# Side-chain variants of a minibinder against a DUF3024 protein

The starting design is a 91-residue minibinder that lays its β-strands and adjoining loops against the strands of its target, a DUF3024 domain-containing protein from Streptosporangiales.

Target sequence: MSVRTRAYCERGDSVEDPTSEDLGRLVSGLTRGNRFVIVERLDAANSEYYMQAYLRDDGAYWLEYRNGGADAHFQTTCLTPQVLKRVFTMWRYSMPGWLDWFVWQPWPHDPDARDTEV

Starting binder sequence: MSEDMKRAFKLAEEMVKEIIKDYEKREFDFSDLYKKYNFKLRSVRIIRTPERGEFYARAFVLNEKGEEFSILVKVKKLGKGKYTYSIRVSQ

Computed backbone of the complex, before any changes:
Amino acid sequence: MSVRTRAYCERGDSVEDPTSEDLGRLVSGLTRGNRFVIVERLDAANSEYYMQAYLRDDGAYWLEYRNGGADAHFQTTCLTPQVLKRVFTMWRYSMPGWLDWFVWQPWPHDPDARDTEV
Amino acid sequence: MSEDMKRAFKLAEEMVKEIIKDYEKREFDFSDLYKKYNFKLRSVRIIRTPERGEFYARAFVLNEKGEEFSILVKVKKLGKGKYTYSIRVSQ
Repeated sequence: MSVRTRAYCERGDSVEDPTSEDLGRLVSGLTRGNRFVIVERLDAANSEYYMQAYLRDDGAYWLEYRNGGADAHFQTTCLTPQVLKRVFTMWRYSMPGWLDWFVWQPWPHDPDARDTEV
Repeated sequence: MSEDMKRAFKLAEEMVKEIIKDYEKREFDFSDLYKKYNFKLRSVRIIRTPERGEFYARAFVLNEKGEEFSILVKVKKLGKGKYTYSIRVSQ
């Protein structure tokens, strides 16, 4: 397989090895009827490398990335489409530095379990 | 609808059943289903929004000729034990 990355949205629009412009269009296409966009690495050994955004009802985005498995799955809030486009591009091209743009939290395995500590 | 499309829809329906059976589980493994319907997995992604009660699974699978099918399953929780779902398969 020669394709290294793929980006796609809920409606099914898909781009192999997307450019920054492709990612920008996909992010701009997020609506209440087209809620998520994902960019993933297809050449990774376990298909556990991706970044995704989900449009919230309040107009902000849940931003997540997974870096190899459940132990390395993090989430944050991204407030603007401009920052979202930039972070997708940075991730797509494996550029460093974007981790410092956000305060990341581990993605909860089971939200109900967080409240059961005694 | 082609035979491969029929198989992909059946696969998707079983994915829905597994999701509903254990809706709160974070990780799902559909390997037995891909094998059952004679597809090879190219990638699968789970998108969860517990706050909205929504669960998506997007799978890209290959038939024996290497042709790719895209499966999107959406399951929405309406209340305890009540769910709706939709399936979309495309080539």

On the binder's first strand, Arg45 pairs with target Glu40, and Ile47 rests against target Phe36, Ile38 and Gln52. The second strand covers target Arg6, Tyr8 and Glu10, while binder Glu27 and Glu68 form salt bridges with target Arg66 and Arg6, respectively.

All structures and effects on binding are a prediction model's judgments, not measurements. Each variant is built on, and compared with, the parent sequence, meaning the best design up to that point. Mutations are always in the binder.

## 1. Isoleucine 47 to proline

Ile47, on the first strand, contacts target Phe36, Ile38 and Gln52. With proline in its place, predicted affinity falls sharply. The binder can no longer be placed reliably on the target. Proline offers less hydrophobic reach and lacks a backbone amide hydrogen, so it probably compromises both the packing and the strand.

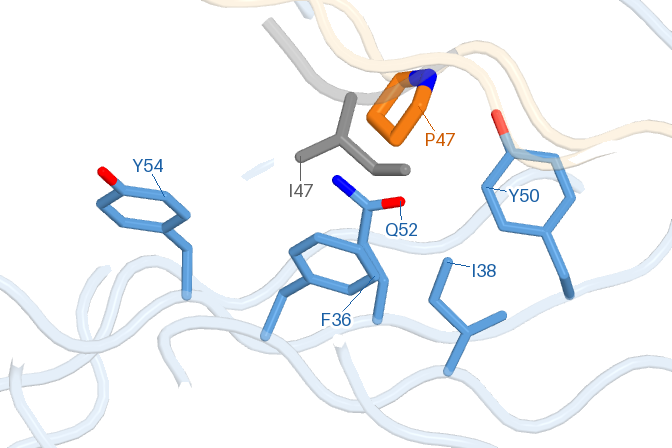
Isoleucine 47 (gray) to proline (orange), overlaid on the parent's pose, with target Phe36, Ile38, Tyr50, Gln52 and Tyr54 in blue. These views use one predicted model apiece and draw its polar contacts as dashes; the text goes by what most predictions agree on, which may be fewer bonds.

## 2. Isoleucine 46 to tyrosine

The neighboring Ile46 only grazes target Gln52. Its mutation to tyrosine is strongly favored by the calculation and enters the parent sequence. Tyr46 makes a backbone hydrogen bond to target Gln52, while binder Ser43, Ile47 and Glu51 lose contact with target Glu40, Ile38 and Trp62, respectively. Because the new bond uses the backbone, tyrosine may act indirectly, by changing how the strand sits.

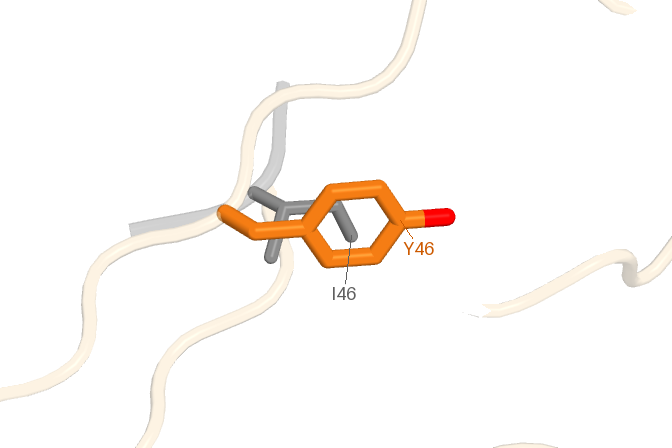
Isoleucine 46 to tyrosine, with no target residue near enough to be drawn.

## 3. Glutamate 68 to serine

Serine replaces Glu68, the third-strand partner of target Arg6. The mutation is predicted to be deleterious. Short and uncharged, Ser68 makes no lasting contact with the target, and the missing salt bridge probably contributes to the decline.

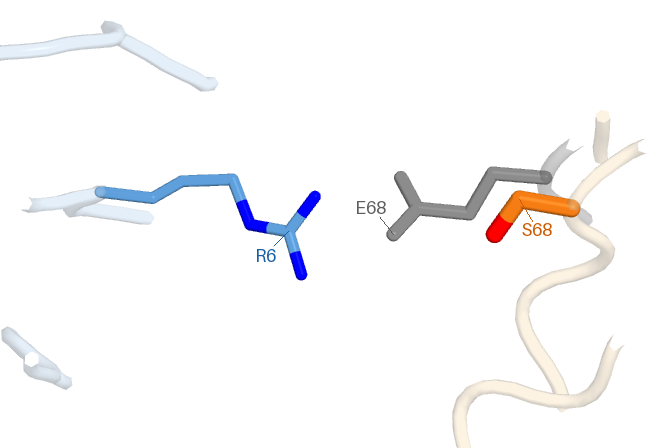
Glutamate 68 to serine, beside target Arg6.

## 4. Glutamate 27 to tyrosine

From a binder loop, Glu27 pairs with target Arg66 and leans on target Trp107. The tyrosine variant underperforms in silico by a wide margin. Tyr27 finds no stable partner, and binder Tyr46 and Ile47 both lose hold of target Gln52. This suggests that the loop's charge pair helps position the wider interface.

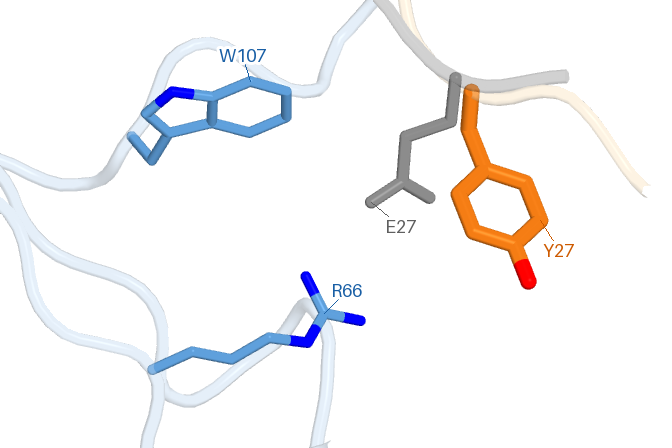
Glutamate 27 to tyrosine, with target Arg66 and Trp107.

## 5. Arginine 26 to methionine and glutamate 68 to arginine

Loop residue Arg26 lies against target Trp107 and Pro108, and Glu68 pairs with target Arg6. When both are mutated, predicted affinity falls steeply. Met26 keeps the same packing partners, but Arg68 brings a positive charge close to target Arg6. Binder Phe60 also loses that arginine, and binder Arg88 loses its hydrogen bond to the backbone of target Glu10. Repulsion is a likely cause, although neither mutation is tested alone.

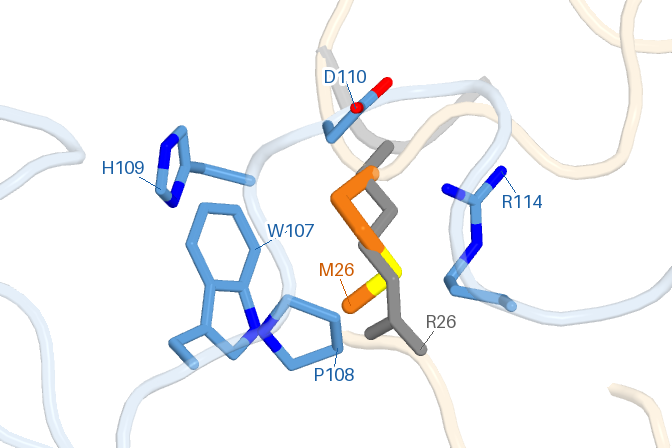
Arginine 26 to methionine, with target Trp107, Pro108, His109, Asp110 and Arg114.

## 6. Glutamate 24 to asparagine and arginine 58 to lysine

In the parent sequence, loop residue Glu24 has no persistent target contact. Arg58, on the second strand, touches target Tyr8 and hydrogen-bonds to the backbone of target Cys9 and Glu10. The double variant outperforms its parent in silico, and both mutations are carried forward.

Asn24 brushes target Pro111 and Arg114, Lys58 retains only the Tyr8 contact, and binder Ile47 parts from target Gln52. Removing a negative charge near target Asp112 may help, but the gain cannot be assigned to either mutation.

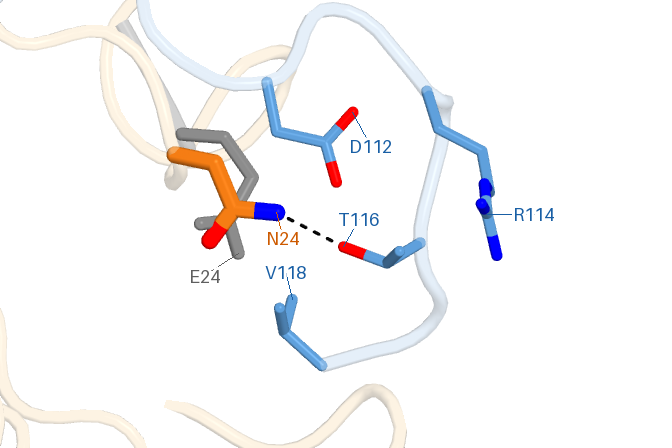
Glutamate 24 to asparagine, with target Asp112, Arg114, Thr116 and Val118.

## 7. Arginine 45 to tyrosine and phenylalanine 60 to glutamate

Arg45 forms a salt bridge with target Glu40, lies along target Ile38 and Tyr50, and hydrogen-bonds to the backbone of target Ser47. Phe60, on the second strand, covers target Arg6 and Tyr8. The calculation heavily disfavors the double mutation, and no dependable binding pose emerges. Losing the arginine's polar network, the phenylalanine's ring packing, or both could be responsible.

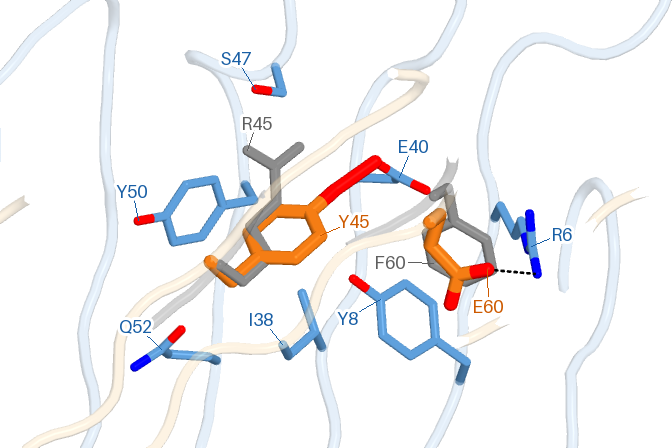
Arginine 45 to tyrosine and phenylalanine 60 to glutamate, with target residues including Arg6, Tyr8, Ile38, Glu40 and Tyr50.

## 8. Glutamate 54 to glutamine

Glu54, on the second strand, makes only glancing contact with the target's Tyr54. Glutamine is predicted to be neutral and is not retained. Gln54 has no steady partner on the target, so the charge at this position seems to matter little.

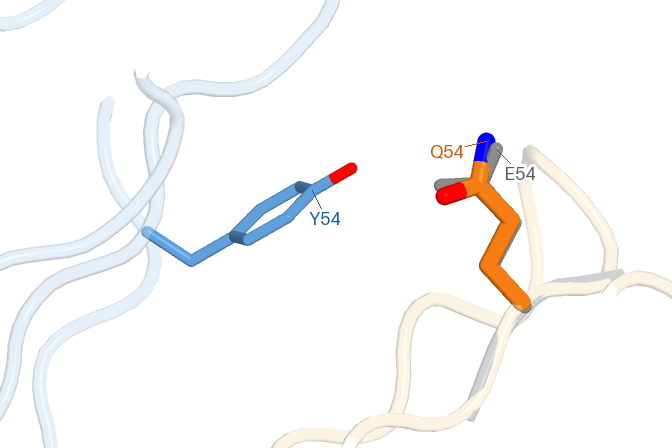
Binder glutamate 54 to glutamine, beside target Tyr54.

## 9. Phenylalanine 60 to histidine and lysine 80 to aspartate

Phe60 sits against target Arg6 and Tyr8, and loop residue Lys80 against target Glu117. Predicted affinity is essentially unchanged by the pair of mutations, so the parent sequence stands. His60 keeps both packing partners, Asp80 disengages, and binder Ile47 regains target Gln52. Another flat ring appears able to serve at position 60, unless the two mutations offset each other.

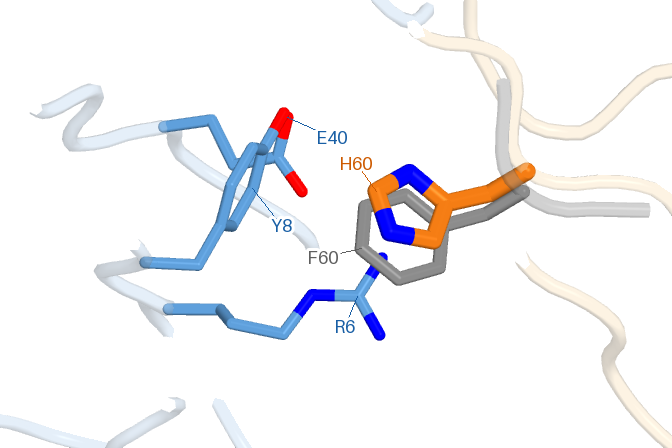
Phenylalanine 60 to histidine, with target Arg6, Tyr8 and Glu40.

## 10. Glutamate 68 to aspartate

This mutation shortens the acidic partner of target Arg6 by one methylene group. It is predicted to be strongly deleterious. Asp68 still forms the salt bridge, so the contacts do not explain the result. Glutamate's reach, or its greater compatibility with a β-strand, may matter alongside its charge.

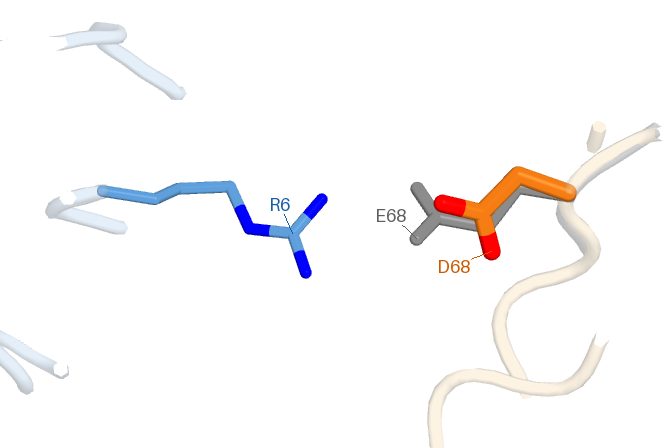
Glutamate 68 to aspartate, beside target Arg6.

## 11. Glutamate 54 to valine and lysine 80 to tryptophan

Hydrophobic side chains replace Glu54, which skims target Tyr54, and Lys80, which touches target Glu117. The variant underperforms in silico. Neither new residue settles on the target. Binder Ile47 gains target Ile38, but binder Tyr46 loses its bond to target Gln52, and binder Arg52 moves off target Arg35. A shift of the interface may be to blame, and either mutation could cause it.

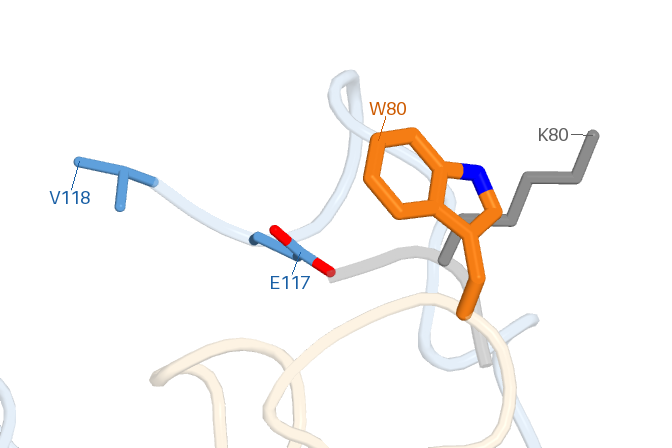
Lysine 80 to tryptophan, with target Glu117 and Val118.

## 12. Isoleucine 47 to alanine

In the current parent sequence, Ile47 packs against target Phe36 and Tyr54. Trimming it to alanine makes predicted affinity fall drastically, leaving the binder without a well-defined placement. Alanine keeps the backbone amide that proline lacks, so the two variants together point to a need for hydrophobic bulk here.

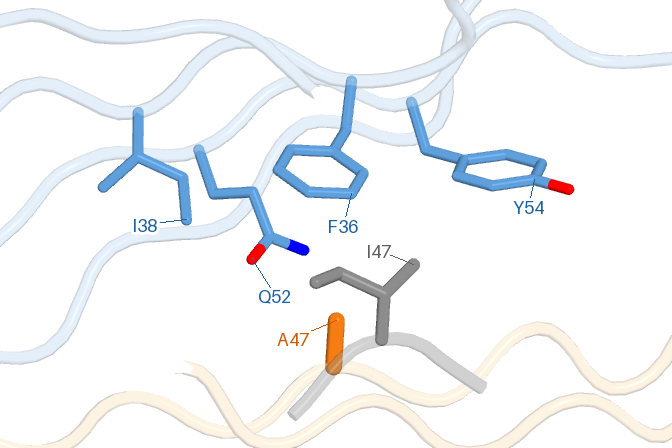
Isoleucine 47 to alanine, with target Phe36, Ile38, Gln52 and Tyr54.

## 13. Glutamate 27 to tyrosine and lysine 58 to leucine

Glu27 engages target Arg66 and Trp107, while Lys58 rests on target Tyr8. The combined mutations are disfavored by the calculation. Tyr27 now hydrogen-bonds to target Arg66 and His73 and touches target Trp107 and Glu117, and Leu58 reaches target Phe36 as well as Tyr8. Binder Asp22 pairs with target Arg114, and binder Arg26 adds target Ala113. These extra contacts may fail to replace the salt bridge to Arg66, though Leu58 could carry its own cost.

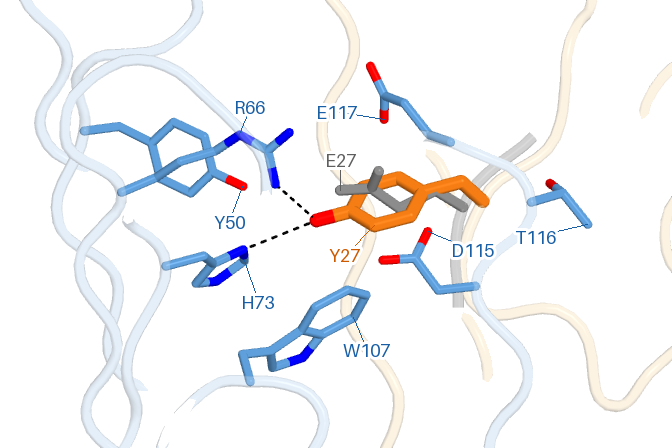
Glutamate 27 to tyrosine, with target residues including Arg66, His73, Trp107 and Glu117.

## 14. Lysine 25 to valine

Loop residue Lys25 lies just within reach of target Pro111. The valine variant performs about as well as its parent in silico and is set aside. Val25 makes no consistent contact, although binder Pro50 now meets target Asp112. Position 25 appears peripheral.

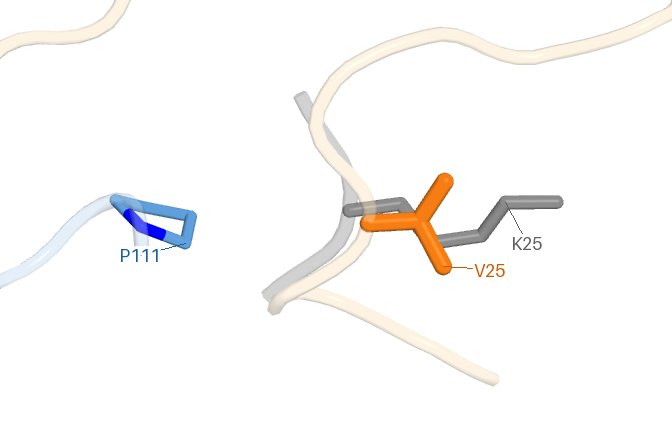
Lysine 25 to valine, beside target Pro111.

## 15. Arginine 45 to glutamate

This mutation reverses the charge of Arg45, which pairs with target Glu40 and also contacts target Ile38, Ser47 and Tyr50. It is predicted to be severely deleterious, and the model finds no convincing arrangement of the complex. Glutamate would face another acid and lack arginine's length and hydrogen-bond donors, which plausibly explains the loss.

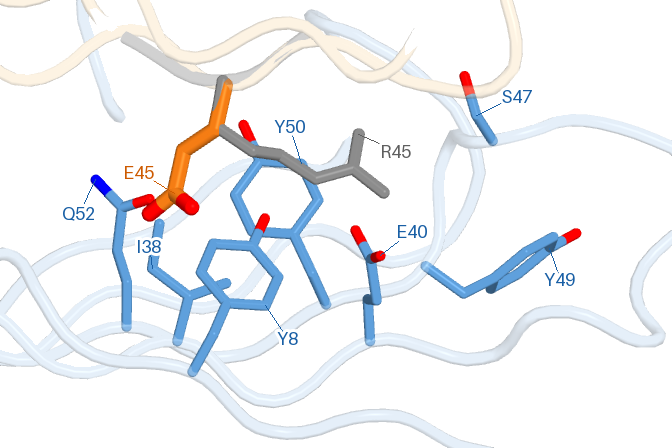
Arginine 45 to glutamate, overlaid on the parent's pose, with target residues including Ile38, Glu40, Ser47 and Tyr50.

## 16. Phenylalanine 60 to arginine

Arginine replaces the ring that lies over target Arg6 and Tyr8. Predicted affinity falls. Arg60 keeps both contacts but places like charges side by side. Elsewhere, binder Tyr46, Glu51 and Arg52 gain interactions with target Trp107, Trp62 and Tyr54, respectively, and binder Tyr56 loses target Glu10. Repulsion from target Arg6 probably outweighs the gains.

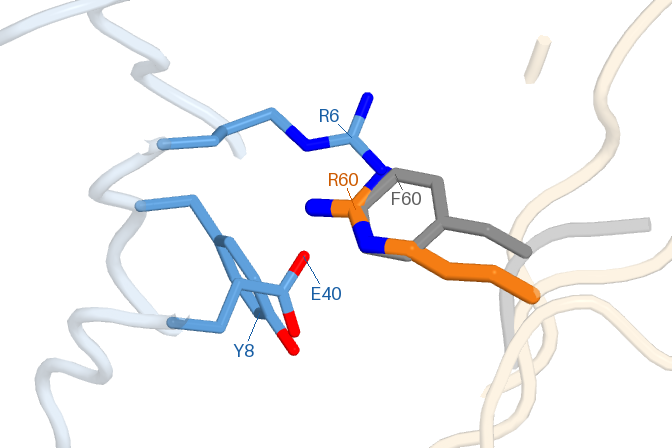
Phenylalanine 60 to arginine, with target Arg6, Tyr8 and Glu40.

## 17. Threonine 49 to aspartate

Thr49, at the end of the first strand, rests against target Tyr54. With aspartate, predicted affinity rises, and the mutation is kept. Asp49 hydrogen-bonds to target Tyr54 and packs against both it and target Trp62, while binder Glu51 gains a salt bridge with target Arg56. A carboxylate is a good acceptor for a tyrosine hydroxyl, and it may also help orient the following loop.

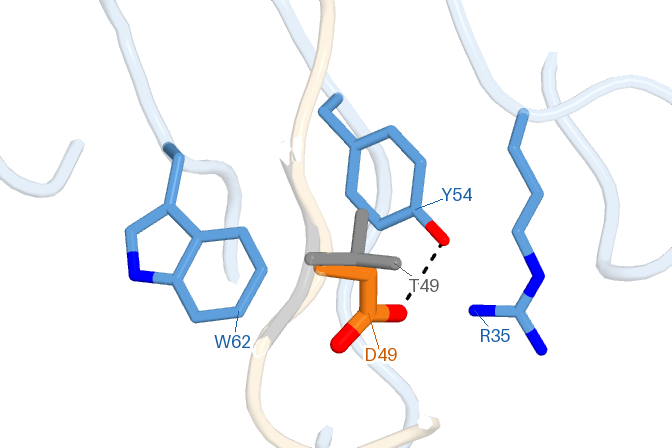
Threonine 49 to aspartate, with target Arg35, Tyr54 and Trp62.

## The resulting design and the target's preferences

The best design of the series combines isoleucine 46 to tyrosine, glutamate 24 to asparagine, arginine 58 to lysine and threonine 49 to aspartate. It far outperforms the starting design in silico, and its interface is predicted with confidence.

Final binder sequence: MSEDMKRAFKLAEEMVKEIIKDYNKREFDFSDLYKKYNFKLRSVRYIRDPERGEFYAKAFVLNEKGEEFSILVKVKKLGKGKYTYSIRVSQ

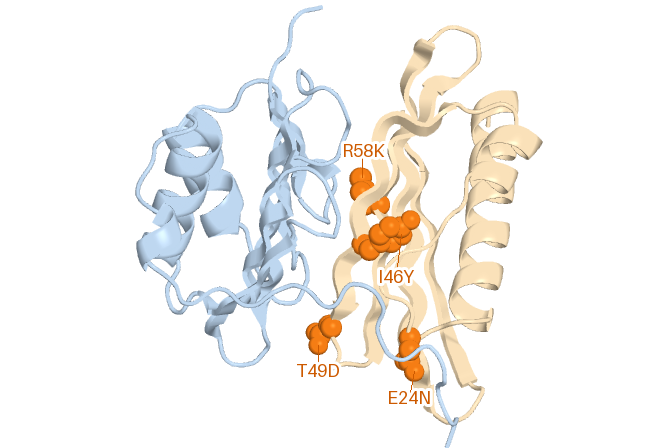
The final complex, with the target in pale blue, the binder in pale orange and side chains that differ from the start as orange spheres.

The predictions favor a binder anchored by its first strand. They call for arginine at 45 opposite target Glu40, and a bulky hydrophobic residue such as isoleucine at 47 against target Phe36 and Tyr54. Tyrosine is preferred at 46, where the backbone bonds to target Gln52, as is aspartate at 49 beside target Tyr54 and Trp62.

Around this core, they favor glutamates at binder positions 27 and 68, facing target Arg66 and Arg6, and a flat, uncharged ring at 60 over target Arg6 and Tyr8. Binder positions 25 and 54 tolerate the single mutations tried.

The changes to avoid, by these calculations, are proline or alanine at 47, loss of arginine at 45, tyrosine at 27 and added positive charge near target Arg6. At 68 even aspartate is disfavored, so keeping a charge pair does not by itself preserve predicted affinity.